The target was the bacterial large ribosomal subunit protein uL22: MEARASARHVRVPPRKARLVADLVRGKTVEDAVDILKFTPKVAAVYIGKVVVAAMHNLAEELDHPIEPNEIGIKKIFIDEGRTMYRIHPRAQGRAYRIRKRSSHITVVVEDMAKEEKKKK

The starting design was a 79-residue minibinder: SEEEEKEELKELFEAEEIVLEYVKRGLIDEAKEVVKNFLKKYGPDGAQEILEYAYSNVEDEEKFVELFAPVFDMVEEQQ

In silico complex, binder last:
């Protein structure tokens, strides 16, 4: 059994989000939440929210209780979102363009004990 | 290499936070040196990200750009 959650248009550069995602790829949800809690990066807040949302989606589909240490992160990936620009004026009609990068975060979780723990 | 890219990104994270801290403390020349050193070591794209991070997190964006305009220009010239 697997479930997923996504957050689109998150104001975090994809390269930075991927570095944080690498820290939790393949972990249990319990371990991932602990890692992200002590990772002082903005991406960790957003990735943590998506991980928890995916866990809740899985729990809603199951006919039995499940603990975060029984749920694994099957996939986590970051897609590049649209880059927006903020214009900061400078002299003579010219401007600095301040890039505002964004990401789409997707987390897929699965019940790691689904075949052994529930079915007897 | 993938390891060299990850090391650059780690240094980018560190530089962004250091620059923002220095700016908030009024250590403007020190902040500029961090950006210039990163520019020299890794090139303009990352240096621009450091500037954009600080821009997005300061209270007075106009003052920040005014103070850092020479560094913005230096980064732009290498692109």
């Amino acid at each position: 059994m697997e479930a997923r959650a996504s957050a689109r248009h998150v104001r975090v550069p994809p390269r930075k989000a991927r570095l944080v995602a690498d820290l939790v790829r393949g972990k249990t949800v319990e371990d991932a939440v602990d890692i992200l809690k002590f990772t002082p990066k903005v991406a960790a807040v957003y990735i943590g929210k998506v991980v928890v949302a995916a866990m809740h989606n899985l729990a809603e589909e199951l006919d039995h209780p499940i603990e975060p240490n029984e749920i694994g992160i099957k996939k986590i990936f970051i897609d590049e979102g649209r880059t927006m620009y903020r214009i900061h004026p400078r002299a003579q009609g010219r401007a600095y363009r301040i890039r505002k990068r964004s990401s789409h975060i997707t987390v897929v979780v699965e019940d790691m004990a689904k075949e052994e723990k529930k079915k007897k | 290499s993938e390891e060299e890219e990850k090391e650059e990104l780690k240094e980018l994270f560190e530089a962004e936070e250091i620059v923002l801290e220095y700016v908030k403390r009024g250590l403007i020349d020190e902040a500029k040196e961090v950006v210039k050193n990163f520019l020299k070591k890794y090139g303009p794209d990352g240096a621009q990200e450091i500037l954009e991070y600080a821009y997005s997190n300061v209270e007075d964006e106009e003052k920040f750009v005014e103070l850092f305009a020479p560094v913005f220009d230096m980064v732009e010239e290498q692109q």

The site on the target had two parts, both rich in positive charge. One comprised the helical residues Arg15, Lys16, Leu19 and Asp22, with Lys41 in a nearby loop. The other lay along strands carrying Arg86, His88, Arg90, Arg94 and Tyr96 through Lys100, followed by Arg101 in a loop. Binder helix 1 faced the first part, and helices 3 and 4 lay mainly against the second. All structures and outcomes here were computed by structure prediction, and none was measured in a laboratory. Each candidate was compared with the parent sequence, the best design up to that point.

The first candidate was E52K/D73V. Binder Glu52, in helix 3, had packed against target Ile98 and Arg99, engaging the latter through a salt bridge and a hydrogen bond to its backbone. Binder Asp73, in helix 4, had paired with target Arg90 and hydrogen-bonded to Tyr96. Predicted binding after these substitutions deteriorated sharply, and the binder could not be placed reliably. Reversing one negative charge and removing another probably suited this basic surface poorly.

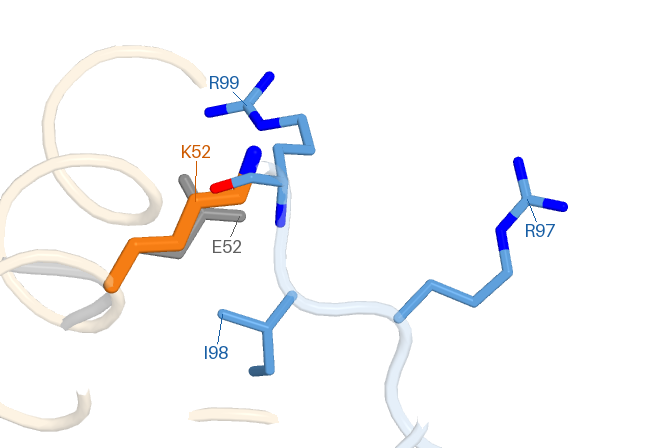
E52K near target Arg97, Ile98 and Arg99, with the variant laid onto the parent's pose; close-ups show old side chains in gray, new ones in orange and target residues in blue. Dashes in these pictures mark polar contacts in a single prediction; the discussion ignores those that don't recur across predictions.

In L12I/F72W, binder Leu12 had only grazed target Arg15 and Lys16, while Phe72 had rested against target Tyr96 and Ile98. Our model suggested that the pair did not appreciably affect recognition of the target. Both new residues kept the same contacts, so the larger ring apparently fitted without adding much. The parent sequence was retained.

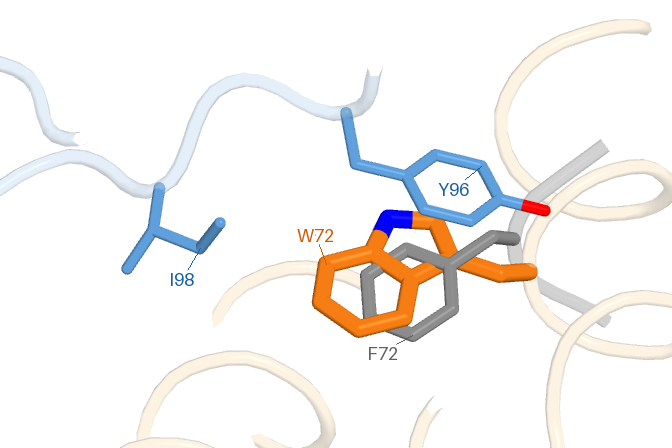
F72W beside target Tyr96 and Ile98.

S56N/V65I altered binder Ser56, which had hydrogen-bonded to target Lys100, and Val65, which had packed against target His88 and Tyr96. Relative to the parent sequence, the predicted interaction became weaker. Asn56 and Ile65 preserved those contacts, leaving the loss without an evident explanation.

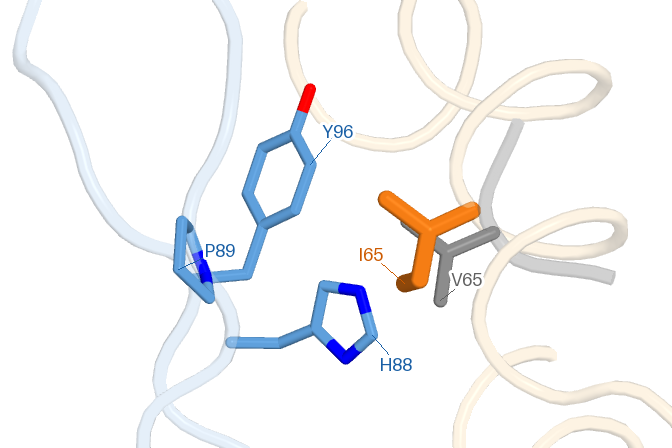
V65I with target His88, Pro89 and Tyr96.

E49A/E52M replaced binder Glu49, the salt-bridge partner of target Arg15, together with Glu52, the partner of target Arg99. Computed binding fell steeply, and no dependable pose emerged. Methionine could in principle still pack against target Ile98, but neither new side chain could pair with an arginine, which may explain the decline.

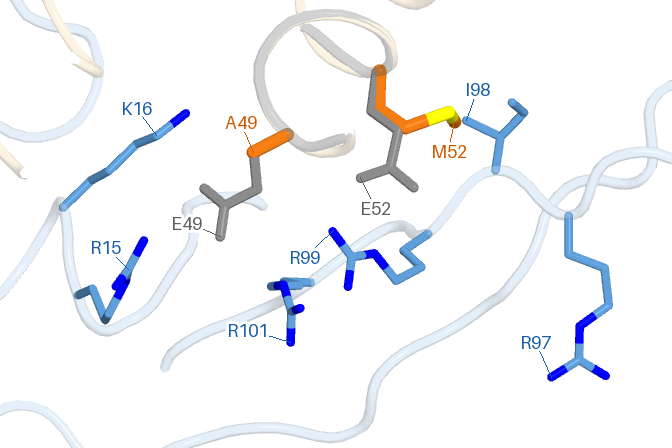
E52M and E49A near target Arg15, Lys16, Arg97, Ile98, Arg99 and Arg101, with the variant laid onto the parent's pose.

E16W/D73W put tryptophan in place of binder Glu16, which had formed a salt bridge with target Lys16, and Asp73, which had engaged target Arg90 and Tyr96. The model indicated that this severely hindered recognition, and the arrangement of the complex was uncertain. Tryptophan can lie favorably against basic side chains, but here it seemingly could not stand in for the acids.

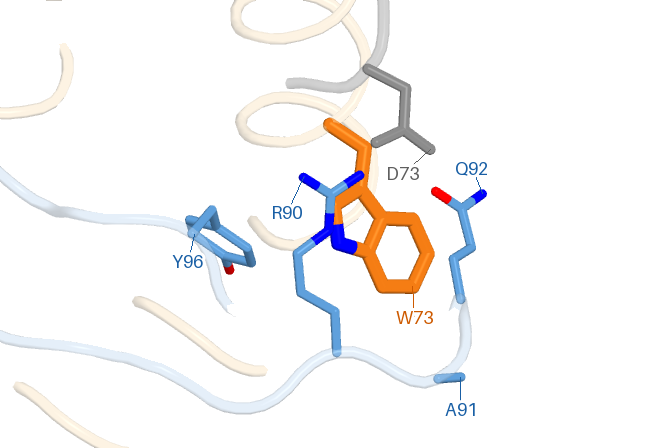
D73W with target Arg90, Ala91, Gln92 and Tyr96.

E16W/Y55W combined the same substitution opposite target Lys16 with one at binder Tyr55. This helix 3 residue had packed against target Arg86, His88 and Ile98 and hydrogen-bonded to the first two. The predicted interaction was much weaker than the parent's, with no reliable placement. A bulkier ring lacking the hydroxyl may have fitted badly, although E16W could have accounted for both this result and the preceding one.

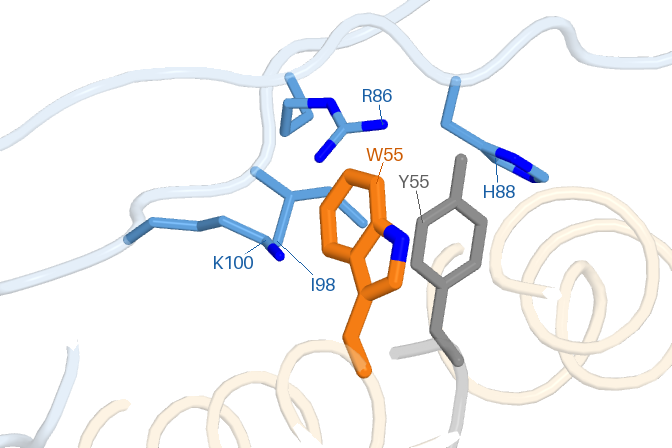
Y55W among target Arg86, His88, Ile98 and Lys100.

E52V/F72W changed binder Glu52, which had held target Ile98 and Arg99, and Phe72, which had lain against target Tyr96 and Ile98. Modelled binding deteriorated. Trp72 kept its packing, but Val52 reached only target Ile98. Binder Gln48 gained a hydrogen bond to target Arg99, while Asp45 lost its backbone hydrogen bond to that residue and its salt bridge to target Arg101. Binder Tyr55 also lost its hydrogen bond to target Arg86. Since F72W had been tolerated alongside L12I, the missing carboxylate was the likelier cause.

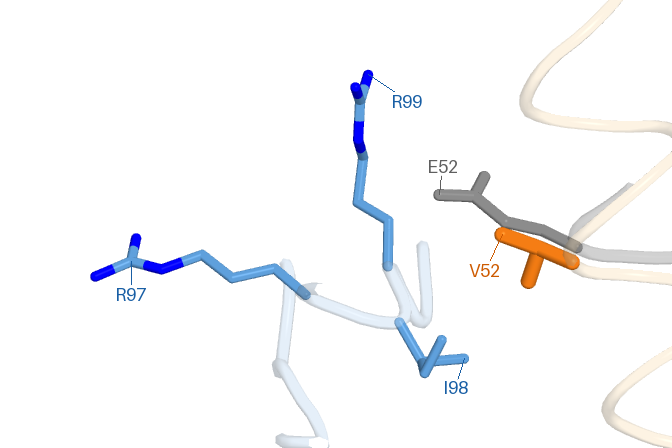
E52V near target Arg97, Ile98 and Arg99.

In E49I/E76P, the original binder glutamates had formed salt bridges with target Arg15 and Arg90, respectively. Our model suggested that the substitutions greatly impaired recognition, and it found no convincing pose. Besides removing charge, the pair introduced a proline, which lacks a backbone amide hydrogen and may have distorted the end of helix 4.

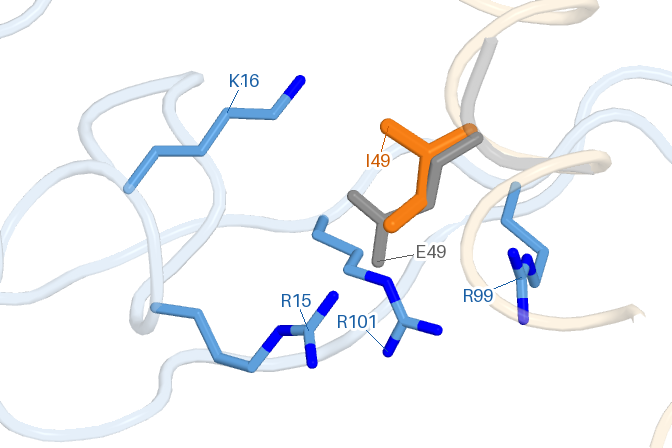
E49I near target Arg15, Lys16, Arg99 and Arg101, with the variant laid onto the parent's pose.

E16K/E49Q acted on binder Glu16 and Glu49, which had paired with the adjacent target residues Lys16 and Arg15. Compared with the parent sequence, the interaction was predicted to be far weaker, and the binder's position was unresolved. Glutamine keeps roughly the shape of glutamate without its charge, and the new lysine would face another lysine, so the loss was probably electrostatic.

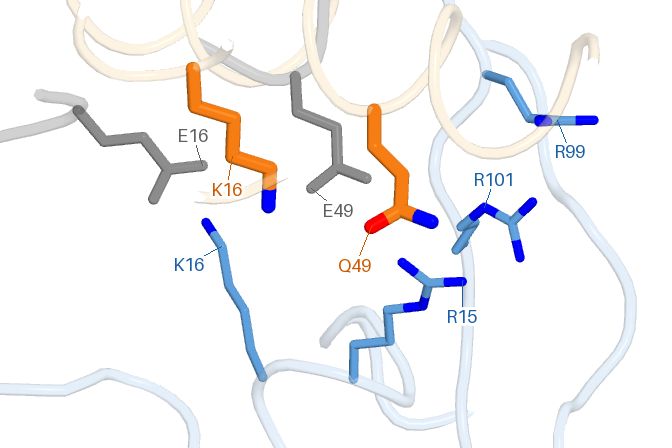
E49Q and E16K with target Arg15, Lys16, Arg99 and Arg101.

F13Y/Y55L changed two aromatic residues of the binder. Phe13 had packed against target Lys16, Leu19 and Lys41, and Tyr55 against target Arg86, His88 and Ile98. Predicted binding declined. Tyr13 kept its packing and added a hydrogen bond to the backbone of target Lys16, whereas Leu55 touched only target Ile98. The lost packing and hydrogen bonds at position 55 plausibly outweighed that addition.

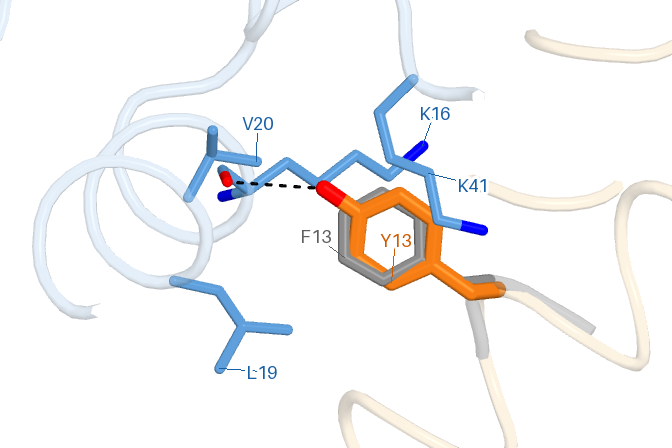
F13Y with target Lys16, Leu19, Val20 and Lys41.

F13E/E76W replaced binder Phe13, from its place among target Lys16, Leu19 and Lys41, and Glu76, the partner of target Arg90. The model suggested that the pair enhanced recognition, and this candidate became the parent sequence. Glu13 still packed against target Lys16 and formed a salt bridge with Lys41. Trp76 lay against target Tyr96 and Ile98 and hydrogen-bonded to the backbone of Arg97. Binder Leu9 gained contact with target Lys16, although Ala69 lost its backbone hydrogen bond to target Tyr96 and Phe72 left target Ile98. An acid between lysines and a broad ring on nonpolar side chains both made chemical sense, but their contributions could not be separated.

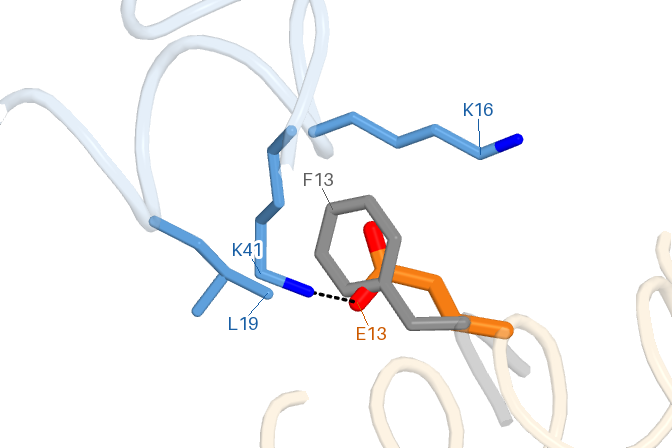
F13E with target Lys16, Leu19 and Lys41.

On this new parent, Q48Y/V65Y altered binder Gln48, which had leaned on target Arg99, and Val65, which had met target His88 and Tyr96. The computed interaction became much weaker, without a trustworthy pose. Either tyrosine may have crowded the interface; at position 65, even isoleucine had been part of a less favorable pair.

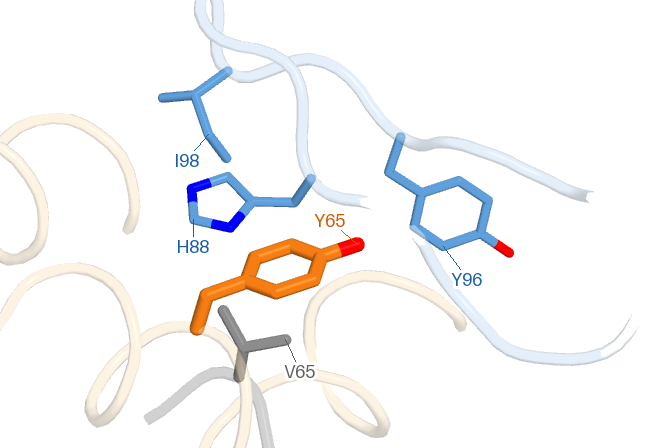
Target His88, Tyr96 and Ile98 around V65Y.

E52Y/W76T removed binder Glu52 from target Ile98 and Arg99, and Trp76 from target Tyr96, Arg97 and Ile98. Predicted binding deteriorated greatly, and the complex could not be modelled with confidence. Tyrosine could not supply a salt bridge and threonine was probably too small to cover the same surface, so this stretch of strand may have been released on two sides.

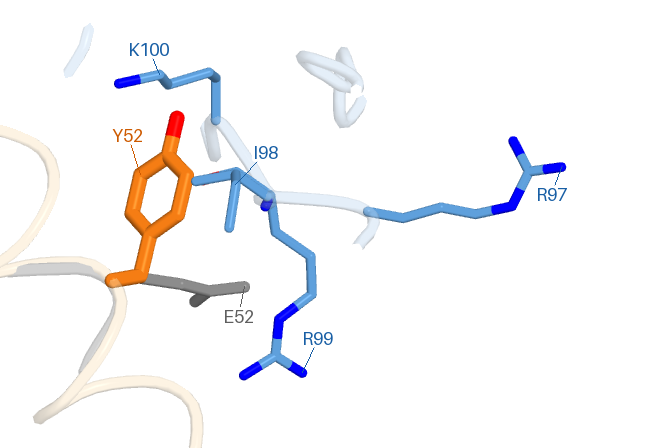
E52Y near target Arg97, Ile98, Arg99 and Lys100, with the variant laid onto the parent's pose.

L9E/W76R introduced charges at binder Leu9, which had packed against target Arg15, Lys16 and Leu19, and at Trp76, which had covered target Tyr96 and Ile98. Our model suggested that recognition was strongly hindered. Glu9 only brushed target Arg15, and Arg76 packed against target Tyr96 and Arg94, close to the latter's positive charge. Binder Glu13 and Glu17 gained salt bridges to target Lys16, but Asp45 lost its salt bridge to target Arg99 and Tyr55 its hydrogen bond to target Arg86. Lost nonpolar packing and charge repulsion were both plausible causes.

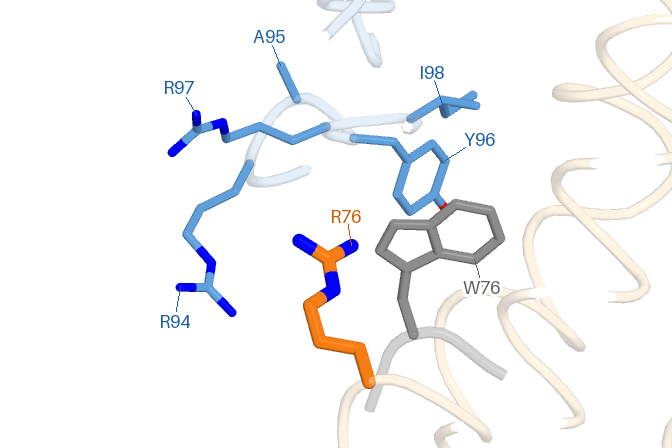
W76R with target Arg94, Ala95, Tyr96, Arg97 and Ile98.

The next candidate was K6R/E49I. In the parent, binder Lys6 had touched target Leu19 and paired with Asp22, while Glu49 had bridged target Arg15 and Arg101. Relative to that sequence, the predicted interaction was weaker. Arg6 made no persistent contact, and Ile49 merely skimmed target Arg15 and Arg99. Binder Glu13 engaged target Lys16 and Leu19 more extensively, but Leu9 lost its packing, suggesting that helix 1 had shifted as the salt bridges disappeared.

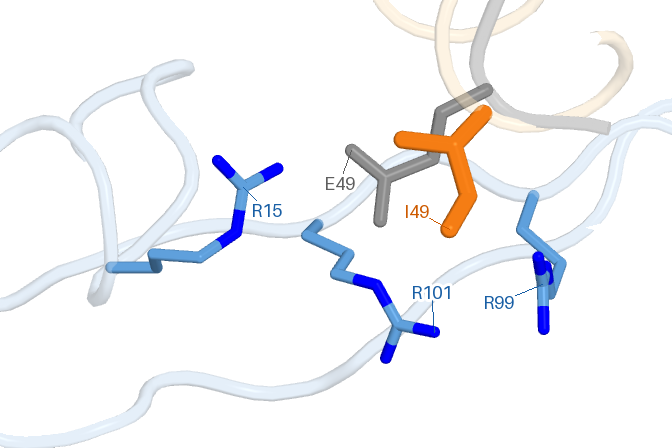
E49I with target Arg15, Arg99 and Arg101.

L9F/Y55F placed phenylalanine at binder Leu9, next to target Arg15, Lys16 and Leu19, and at Tyr55, whose hydrogen bonds had reached target Arg86 and His88. Modelled binding dropped sharply, leaving no credible pose. Removing the hydroxyl would forfeit its hydrogen bonds, and a rigid ring may have been too large for position 9; either could have been responsible.

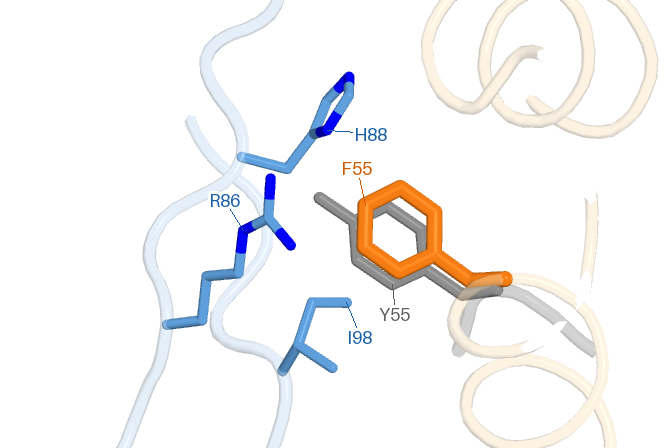
Y55F near target Arg86, His88 and Ile98, with the variant laid onto the parent's pose.

L9V/E62R changed binder Leu9, again opposite target Arg15, Lys16 and Leu19, and Glu62, which had packed against target His88. The model indicated enhanced recognition, and this candidate became the parent sequence. Val9 retained the same partners, Arg62 scarcely touched target His88, and binder Glu8 gained a salt bridge with target Arg15. The shorter valine may have let helix 1 settle more favorably, but its effect was not isolated, and the contacts offered no explanation for any benefit from Arg62.

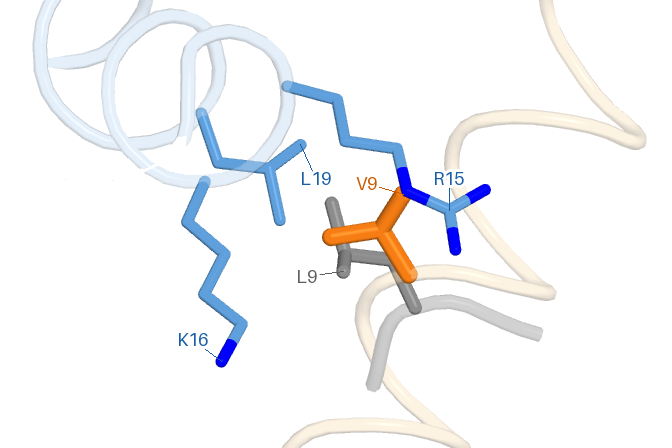
L9V beside target Arg15, Lys16 and Leu19.

V9E/W76R replaced binder Val9, packed against target Arg15, Lys16 and Leu19, and Trp76, which in this parent had rested on target Tyr96. The interaction was predicted to be far weaker. Glu9 had no lasting contact, while Arg76 packed against target Tyr96 and Arg94, hydrogen-bonding to the latter's backbone but again bringing like charges together. Binder Glu16 and Glu17 found new salt bridges to target Arg15 and Lys16, yet Lys6 and Glu8 lost theirs. As with L9E/W76R, new polar contacts apparently failed to compensate for replacing the hydrophobic side chains.

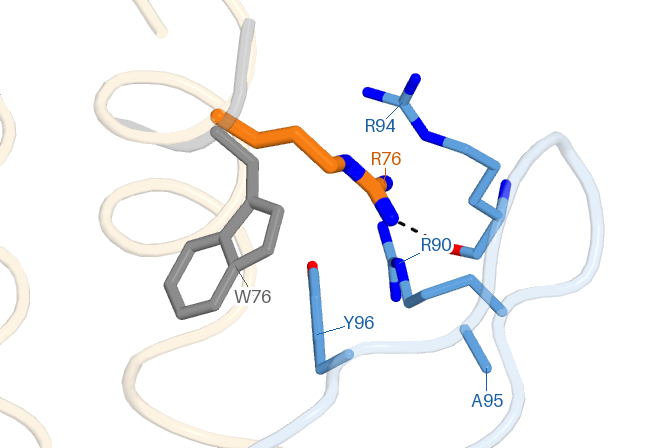
W76R near target Arg90, Arg94, Ala95 and Tyr96, with the old binder laid onto the new pose.

E13M/E49R substituted binder Glu13, which had touched target Lys16 and paired with Lys41, and Glu49, the partner of target Arg15. Predicted binding deteriorated severely, and no reliable pose remained. Neither residue could preserve its salt bridge, and Arg49 was probably repelled by the target's nearby arginines.

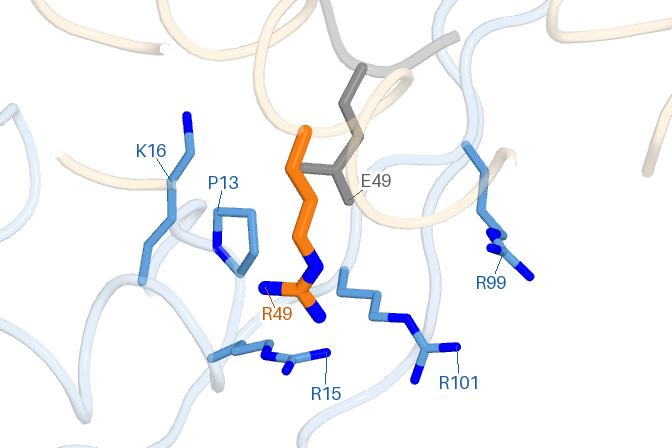
E49R with target Pro13, Arg15, Lys16, Arg99 and Arg101.

The best design overall carried L9V/F13E/E62R/E76W. It had a confidently modelled interface and was predicted to bind far better than the starting design.

Its sequence was: SEEEEKEEVKELEEAEEIVLEYVKRGLIDEAKEVVKNFLKKYGPDGAQEILEYAYSNVEDERKFVELFAPVFDMVWEQQ

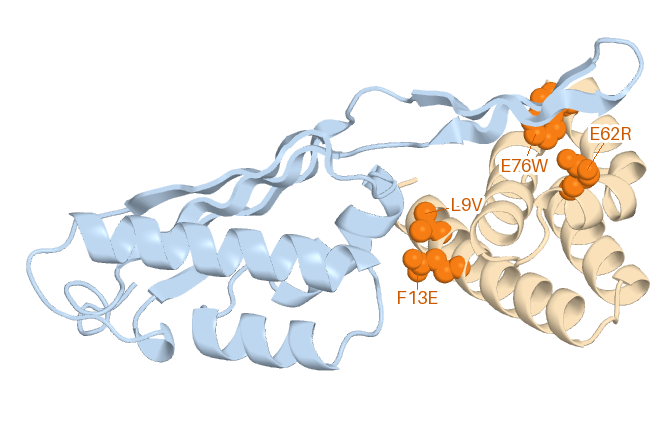
The whole final complex, with the target in pale blue, the binder in pale orange and the side chains that differ from the start as orange spheres.

Because substitutions always came in pairs, preferences at single positions remained inferences. Above all, the predictions favored acidic binder residues facing the target's basic ones: Glu52 at Arg99, Glu49 at Arg15, Glu16 at Lys16, Glu13 at Lys41 and Asp73 at Arg90. Every candidate that replaced Glu16, Glu49, Glu52 or Asp73 fared worse. Binder Asp45 and Glu61 also formed salt bridges but were never varied.

Among these charges, the predictions favored closely matched packing residues on the binder: a small aliphatic side chain at position 9 against target Arg15, Lys16 and Leu19, tyrosine with its hydroxyl at 55 for target Arg86 and His88, and valine at 65 and tryptophan at 76 against target Tyr96. Position 72 appeared to accept phenylalanine or tryptophan. They disfavored neutralizing or reversing the central acids, adding bulk at positions 55 and 65, and combining glutamate at 9 with arginine at 76. Added positive charge was accepted at position 62, which made little contact, but appeared best kept away from the target's arginines and lysines.